# Editing a nanobody against an Aliiglaciecola N-acetyltransferase domain-containing protein

Target: MSCTGTLVAQTERLNIRKVTTAEAFFILELVNDPDWIRHIGDRDIHNQADARRFIEDGPFVSYQKNGFGLYVFCDNRKNRPMGVCGMLQRTFLDAPDIGYAILPAYRRKGFTFEACQGVLQADCQRLGLKKVHAIISKENTQSINLIERLGFTFTKVIQHQQTDTLLYSFFK

Starting nanobody, numbered sequentially along the chain: EVKLVESGGGLVQPGGSLRLSCAASGSIFRFDLMGWYRQTPGKQRDLVADIWDNGGTNYGDSVKGRFTISRDNTKNTVYLQMNSLKPEDTAVYYCYGDIPMGGNYWGQGTQVTVSS

The predicted pose of the binder on its target:
Amino acid sequence: MSCTGTLVAQTERLNIRKVTTAEAFFILELVNDPDWIRHIGDRDIHNQADARRFIEDGPFVSYQKNGFGLYVFCDNRKNRPMGVCGMLQRTFLDAPDIGYAILPAYRRKGFTFEACQGVLQADCQRLGLKKVHAIISKENTQSINLIERLGFTFTKVIQHQQTDTLLYSFFK
Amino acid sequence: EVKLVESGGGLVQPGGSLRLSCAASGSIFRFDLMGWYRQTPGKQRDLVADIWDNGGTNYGDSVKGRFTISRDNTKNTVYLQMNSLKPEDTAVYYCYGDIPMGGNYWGQGTQVTVSS
């Protein structure tokens, strides 16, 4: 059974929960999606055991160290995992940044926007965050549009993986 | 448990060289970013250099042209070649790594002292 982790936020259509190892198959599918590989990179996760270790060494560690991390968002009717959304702590940024990914079957239905909105509201309030970043490649027009709709504003260009990357910021 | 272990620090004369390494253990995943910060007593940590898993690099202004960062993705290991060392390079050097799904990790630090 999946989508059973601690509830972080609820929206009209979604339950947003901490990831557990019960989502290992879903994570395996998501991190091997072509868009994930293109925009985030191949992490050599080939089976569910690899996916469980990735969950344990990534999101679980982030929850413990930071009090936030990447969450799974699930359909509130069928309780099916659809994508991930959450805050990340990166060493090169002075505030957390929001990240997200969604399986192809659930794209273009407003779910990512809804999940990000829920996470921003819940975690900014809970953690007292005054600023959240987003980093997006300039070619990723869909993500740029999404982040702008969420209320982020362009701050500057940064060098990320030898590619000009846009830094956006949301101020609470 | 993921751990970052630094090595290669020590005492060196001005103009000398040191090579730092930092190896990750206890993990099967690859960091998307690995790098080094340094700290002198009473000051905040400053970026020295970092390197993305695709080879993209970034350097602090004070070390450009003297330091070179590289990494071995198969070993989750990052290296810092430090040439033309100056007394102002004296600091504790901390290895770090970021992962795409959460978490950042820091090593315990290694002392570099540049003194005649």

All structures and binding effects here came from computation, and none was measured.

## Trial 1: L33Q+G103Q

Binder L33, in CDR1, rested against target F92, while G103, in CDR3, only grazed target G58. As I read the prediction, L33Q+G103Q was a non-event for binding, so the starting design remained the incumbent. Q103 lay against target G58, V61 and S62 and hydrogen-bonded to the S62 backbone, but Q33 nearly lost F92, and binder D32 lost its salt bridge to target R90. Gains and losses may have cancelled.

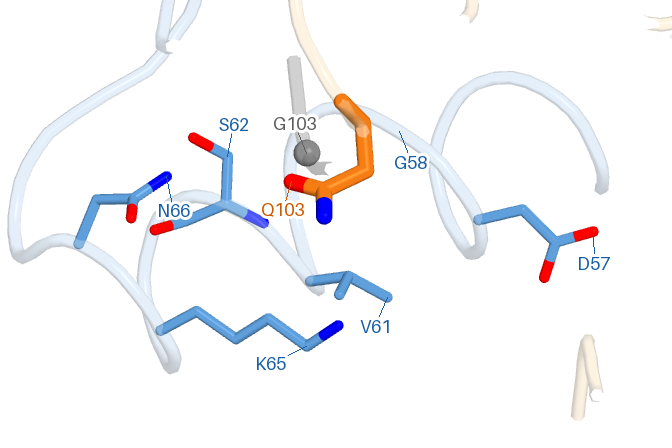
G103Q, with the old side chain in gray, the new one in orange, and target residues including G58, V61 and S62 in blue. The close-ups each come from a single predicted structure, whose polar contacts are dashed; the text goes by what most predictions agree on, which may be fewer bonds.

## Trial 2: I99L

Binder I99, in CDR3, made only glancing contact with target D57. The predicted effect of I99L was favorable, and it entered the incumbent. L99 packed against D57, and neighboring P100 gained contact with target F54. Moving the side-chain branch away from the backbone probably let the loop settle against this helix.

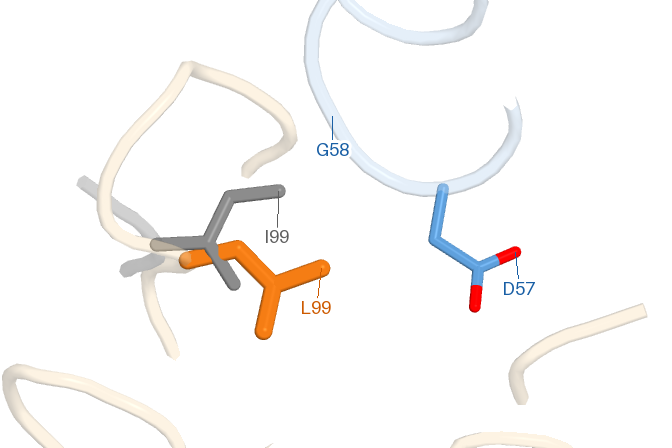
I99L beside target D57 and G58.

## Trial 3: P100D

Binder P100, in CDR3, lay against target R43 and F54. The binder with P100D was expected to bind less avidly than the incumbent. D100 formed salt bridges with target R43 and R90, but gave up the packing. Proline's rigidity and nonpolar ring were apparently worth more than the added charge pairs.

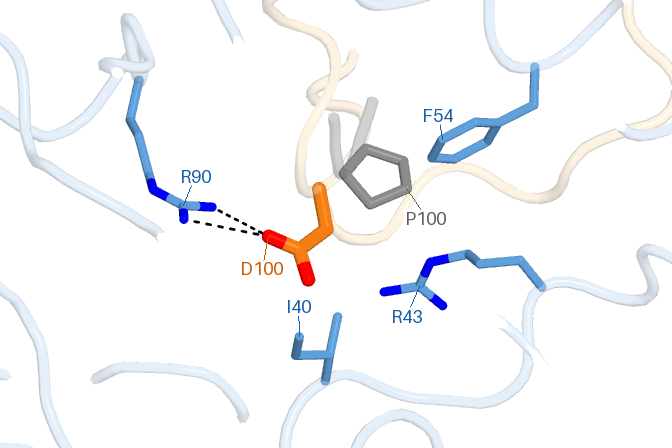
P100D among target I40, R43, F54 and R90.

## Trial 4: Y96K+D98N

Two CDR3 residues met target T91: Y96 leaned on it, and D98 hydrogen-bonded to its side chain and backbone. With Y96K+D98N, predicted association deteriorated sharply. No reliable complex emerged, so the new contacts were unknown. Removing an acid and adding a base near target R90 may have been costly.

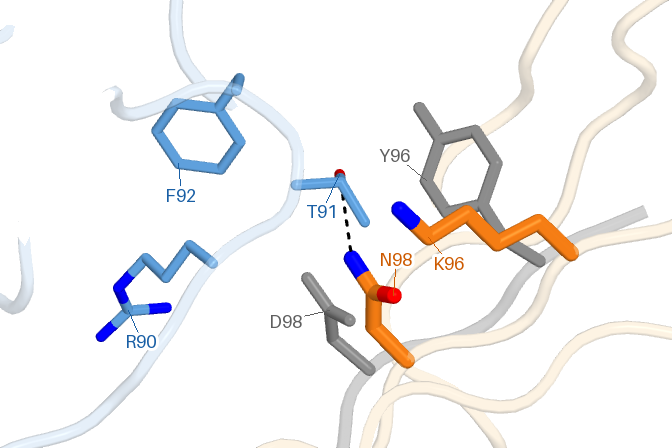
Y96K+D98N near target R90, T91 and F92.

## Trial 5: D32F+D98T

Binder D32, in CDR1, formed salt bridges with target R43 and R90, while D98 held target T91. The predicted affinity conferred by D32F+D98T trailed the incumbent's by far. The binder's placement was uncertain. Losing two acids facing a basic patch was a plausible cause, though their effects could not be separated.

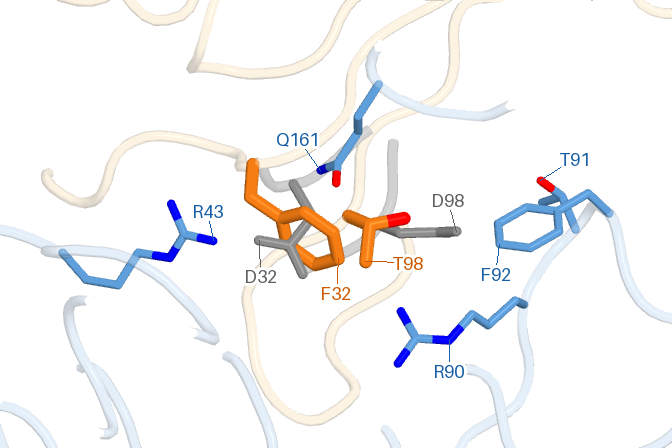
D32F+D98T near target R43, R90 and T91.

## Trial 6: F29Y+W52L

Binder F29, in CDR1, nestled among target I45, D50, R53 and F54, and W52, in CDR2, covered target F92 and H160. I read F29Y+W52L as a predicted loss for binding. Y29 shifted to target R43, I45 and F54, and L52 kept only H160. New hydrogen bonds from binder D50 and T57 to target H160 and Q161, respectively, apparently did not make up for the lost aromatic packing.

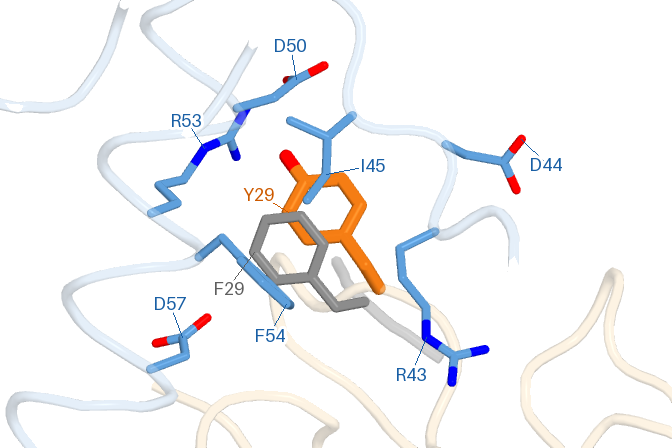
F29Y among target R43, I45, D50, R53 and F54.

## Trial 7: G103R+N104R

In CDR3, G103 skimmed target D57, G58, V61 and S62, and the N104 backbone hydrogen-bonded to target K65. The computed effect of G103R+N104R was strongly unfavorable. The complex could not be modelled with confidence. Two bulky cations may have crowded the loop or been repelled by target K65.

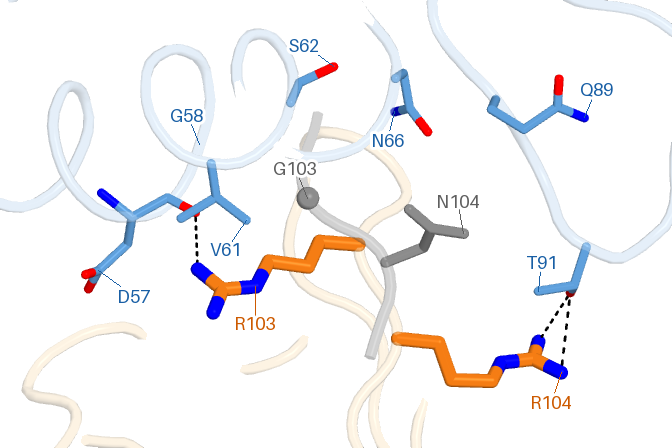
G103R+N104R near target G58, V61, S62 and Q89.

## Trial 8: I28L+Y105S

Binder I28, in CDR1, touched target R53. Y105, in CDR3, lay on target V61 and hydrogen-bonded to the target's D57 backbone. The binder with I28L+Y105S was predicted to bind less avidly than the incumbent. L28 kept R53, but S105 made no lasting contact, and binder P100 left target F54. Serine's short reach was the likelier cause, although neither edit was tried alone.

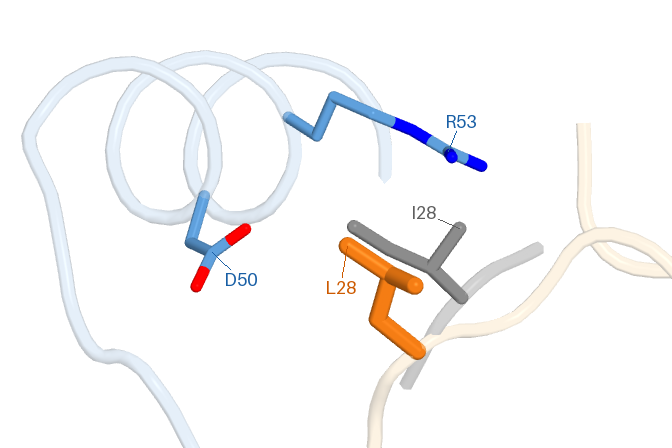
I28L beside target D50 and R53.

## Trial 9: D53E

Binder D53, in CDR2, formed a salt bridge with target R43. With D53E, modelled association seemed to hold, and the incumbent stayed unchanged. E53 made the same bridge, suggesting that either acid could reach the flexible arginine.

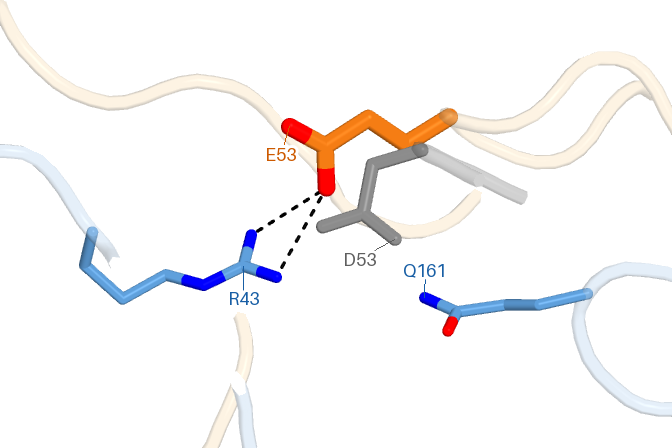
D53E near target R43 and Q161.

## Trial 10: Y96S+D98Y

Binder Y96 and D98 held target T91 through packing and hydrogen bonds. The affinity predicted for Y96S+D98Y trailed the incumbent's. S96 scarcely reached T91, Y98 lay against target R90 instead, and binder V2 and L99 left target D57. New hydrogen bonds from binder Y37 and N104 to this target loop's backbone apparently could not compensate.

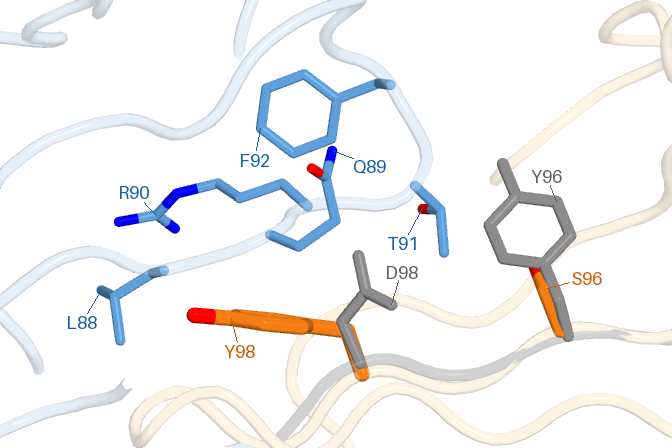
Y96S+D98Y beside target Q89, R90, T91 and F92.

## Trial 11: D98F+P100Y

Binder D98 bonded to target T91, and P100 sat against target R43 and F54. To my eye, D98F+P100Y was a large predicted loss for binding. No trustworthy arrangement was found. The pair removed both a hydrogen-bonding acid and a backbone constraint, and two large rings may have fitted poorly in their place.

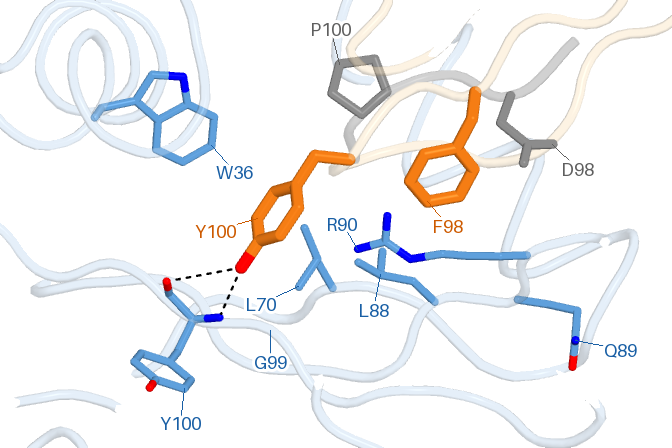
D98F+P100Y near target W36, L70, L88 and R90.

## Trial 12: D32F+Y96D

Binder D32 paired with target R43 and R90, and Y96 rested on target T91. The prediction for D32F+Y96D was strongly unfavorable, with no dependable structure to inspect. Phenylalanine could offer the arginines no hydrogen bond, and aspartate lacked tyrosine's packing surface. Either change might have been responsible.

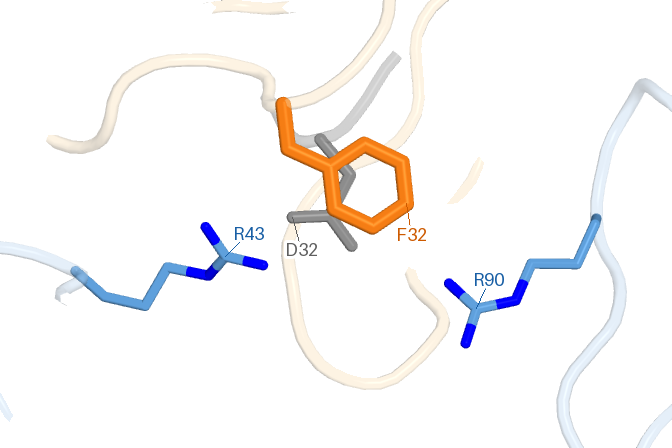
D32F beside target R43 and R90.

## Trial 13: D32Y+M101W

Binder D32 bridged to target R43 and R90, while M101, in CDR3, lay among target W36, F54, P59 and L70. The binder with D32Y+M101W was expected to bind far more avidly, and it became the incumbent.

Y32 traded the salt bridges for a hydrogen bond to R90, which the binder's P100 backbone also engaged. W101 packed against target W36, R43 and F54 and hydrogen-bonded to the F54 backbone. Indole probably suited this site by combining a broad nonpolar face with a donor, and tyrosine supplied a hydroxyl that phenylalanine lacked. The credit belonged to the pair, but a charge at binder position 32 was evidently dispensable here.

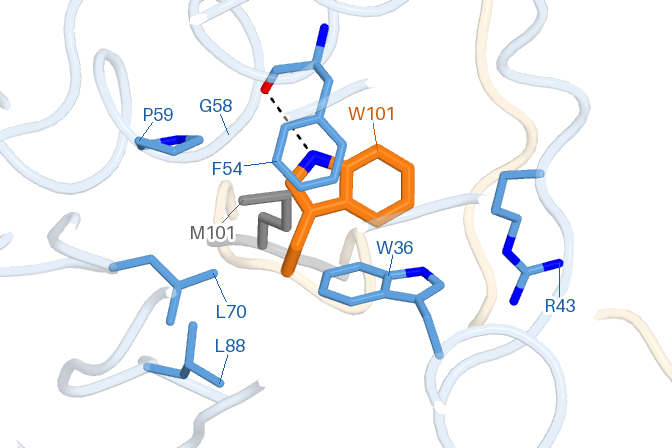
M101W among target W36, R43, F54, P59 and L70.

## Trial 14: D53E+D98E

Binder D53 paired with target R43 and hydrogen-bonded to target Q161, while D98 bonded to target T91. With D53E+D98E, predicted association improved, and both edits joined the incumbent.

E53 kept only R43. E98 retained the bond to the T91 backbone and added packing and a salt bridge with target R90. Binder framework residue Y37 bonded to T91, and N104 to the target's Q89 backbone. Since D53E alone had been neutral in an earlier design, the longer reach of E98 was the likelier source of the gain.

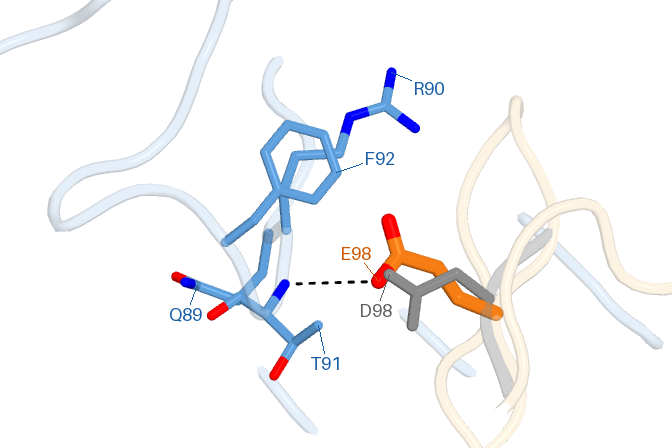
D98E beside target Q89, R90, T91 and F92.

## Trial 15: L99I+G103V

Binder L99 packed against target D57, and G103 brushed the same helix. The computed affinity with L99I+G103V fell far short of the incumbent's. V103 contacted target G58, V61 and S62, but I99 hardly reached D57. Binder E98 lost its bridge to target R90, and W101 its bond to target F54. Two side chains branching close to the backbone may have displaced CDR3.

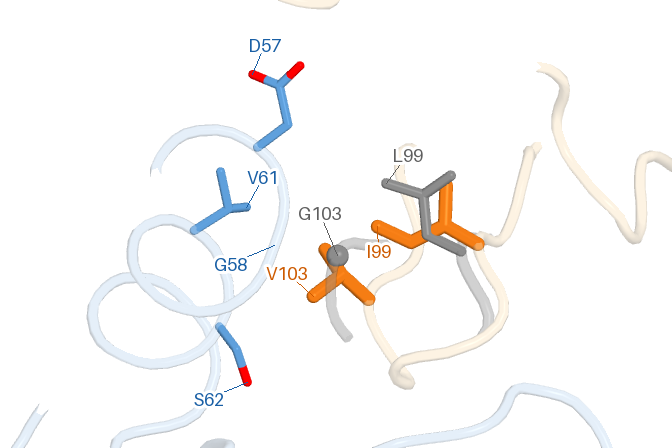
L99I+G103V along target D57, G58, V61 and S62.

## Trial 16: G103A

Binder G103 lightly touched target D57, G58, V61 and S62. As I see it, G103A was a predicted loss for binding. A103 met G58, but binder L99, W101 and Y37 lost their respective packing or bonds with target D57, F54 and T91. Glycine may have best accommodated this incumbent's loop shape. Size alone was an incomplete explanation, since glutamine had been tolerated alongside L33Q before the other CDR3 edits.

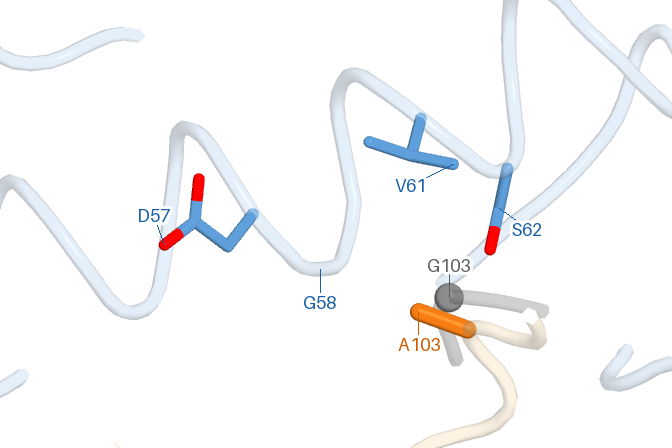
G103A near target D57, G58, V61 and S62.

## Trial 17: S27P+L33G

In CDR1, S27 grazed target R53 and L33 rested on target F92. The modelled effect of S27P+L33G was strongly unfavorable. Neither new residue held a contact, and hydrogen bonds from binder G26, Y32 and G56 to target R53, R90 and Q162, respectively, disappeared. Because L33Q had also weakened the F92 contact without a net penalty in trial 1, a reshaped CDR1 backbone seemed a plausible additional cause.

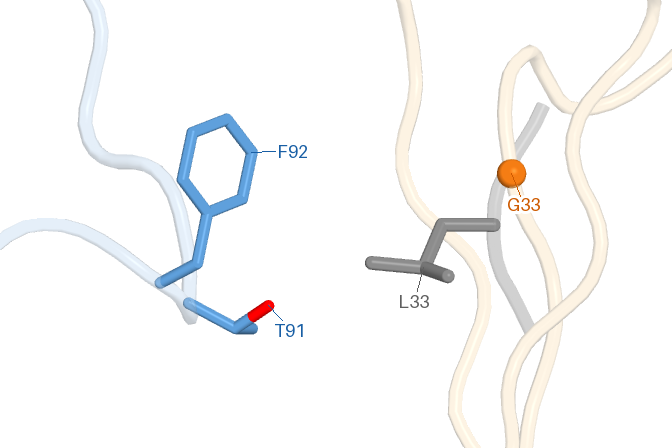
L33G beside target T91 and F92.

## Trial 18: L99I

Binder L99 lay against target D57. The binder with L99I was predicted to bind less avidly than the incumbent. I99 still touched D57, binder P100 gained target I40, and binder G56 lost its backbone bond to target Q162. These contacts did not clearly explain the decline, but the preference for leucine agreed with trial 2.

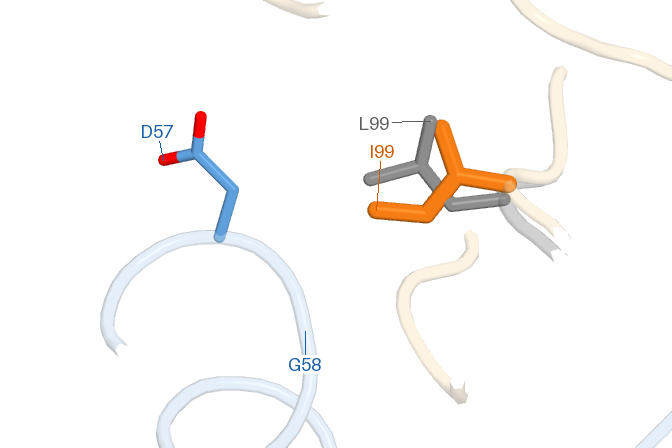
L99I beside target D57 and G58.

## What the predictions favored

The best design, from trial 14, carried D32Y+D53E+D98E+I99L+M101W. Its interface was modelled confidently, and its predicted binding far exceeded that of the start.

Final sequence: EVKLVESGGGLVQPGGSLRLSCAASGSIFRFYLMGWYRQTPGKQRDLVADIWENGGTNYGDSVKGRFTISRDNTKNTVYLQMNSLKPEDTAVYYCYGELPWGGNYWGQGTQVTVSS

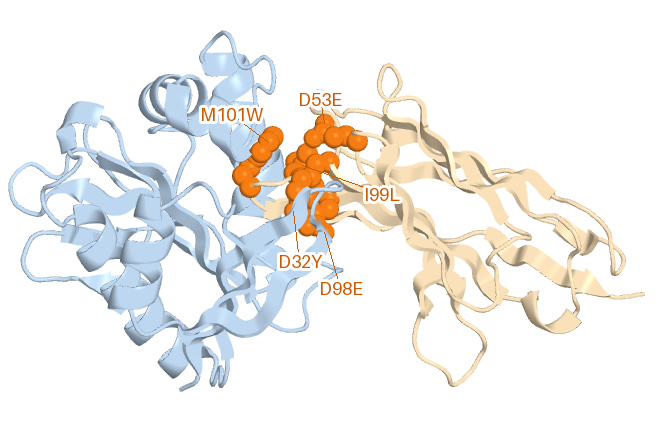
The final complex, with the target pale blue, the binder pale orange and the side chains changed from the start as orange spheres.

Along the target helix bearing R53, F54, D57 and V61, the predictions favored close packing by binder F29, L99, W101 and Y105, with the last two also bonding to the target backbone. Proline at binder position 100 and glycine at 103 appeared to support that fit.

At target R90 and T91, they favored a long acid at binder position 98, a hydrogen-bonding tyrosine at 32, and retention of Y37 and Y96. Target R43 accepted either acid at binder position 53, and target F92 was covered by binder L33 and W52. Several of these preferences rested on paired edits and were correspondingly less certain.

The predictions argued against trading packing for charge at binder position 100, and against isoleucine at 99 or alanine at 103. Pairs that removed the acid at 98, shrank the contacting aromatics, put arginines at 103 and 104, or introduced proline and glycine into CDR1 also fared poorly.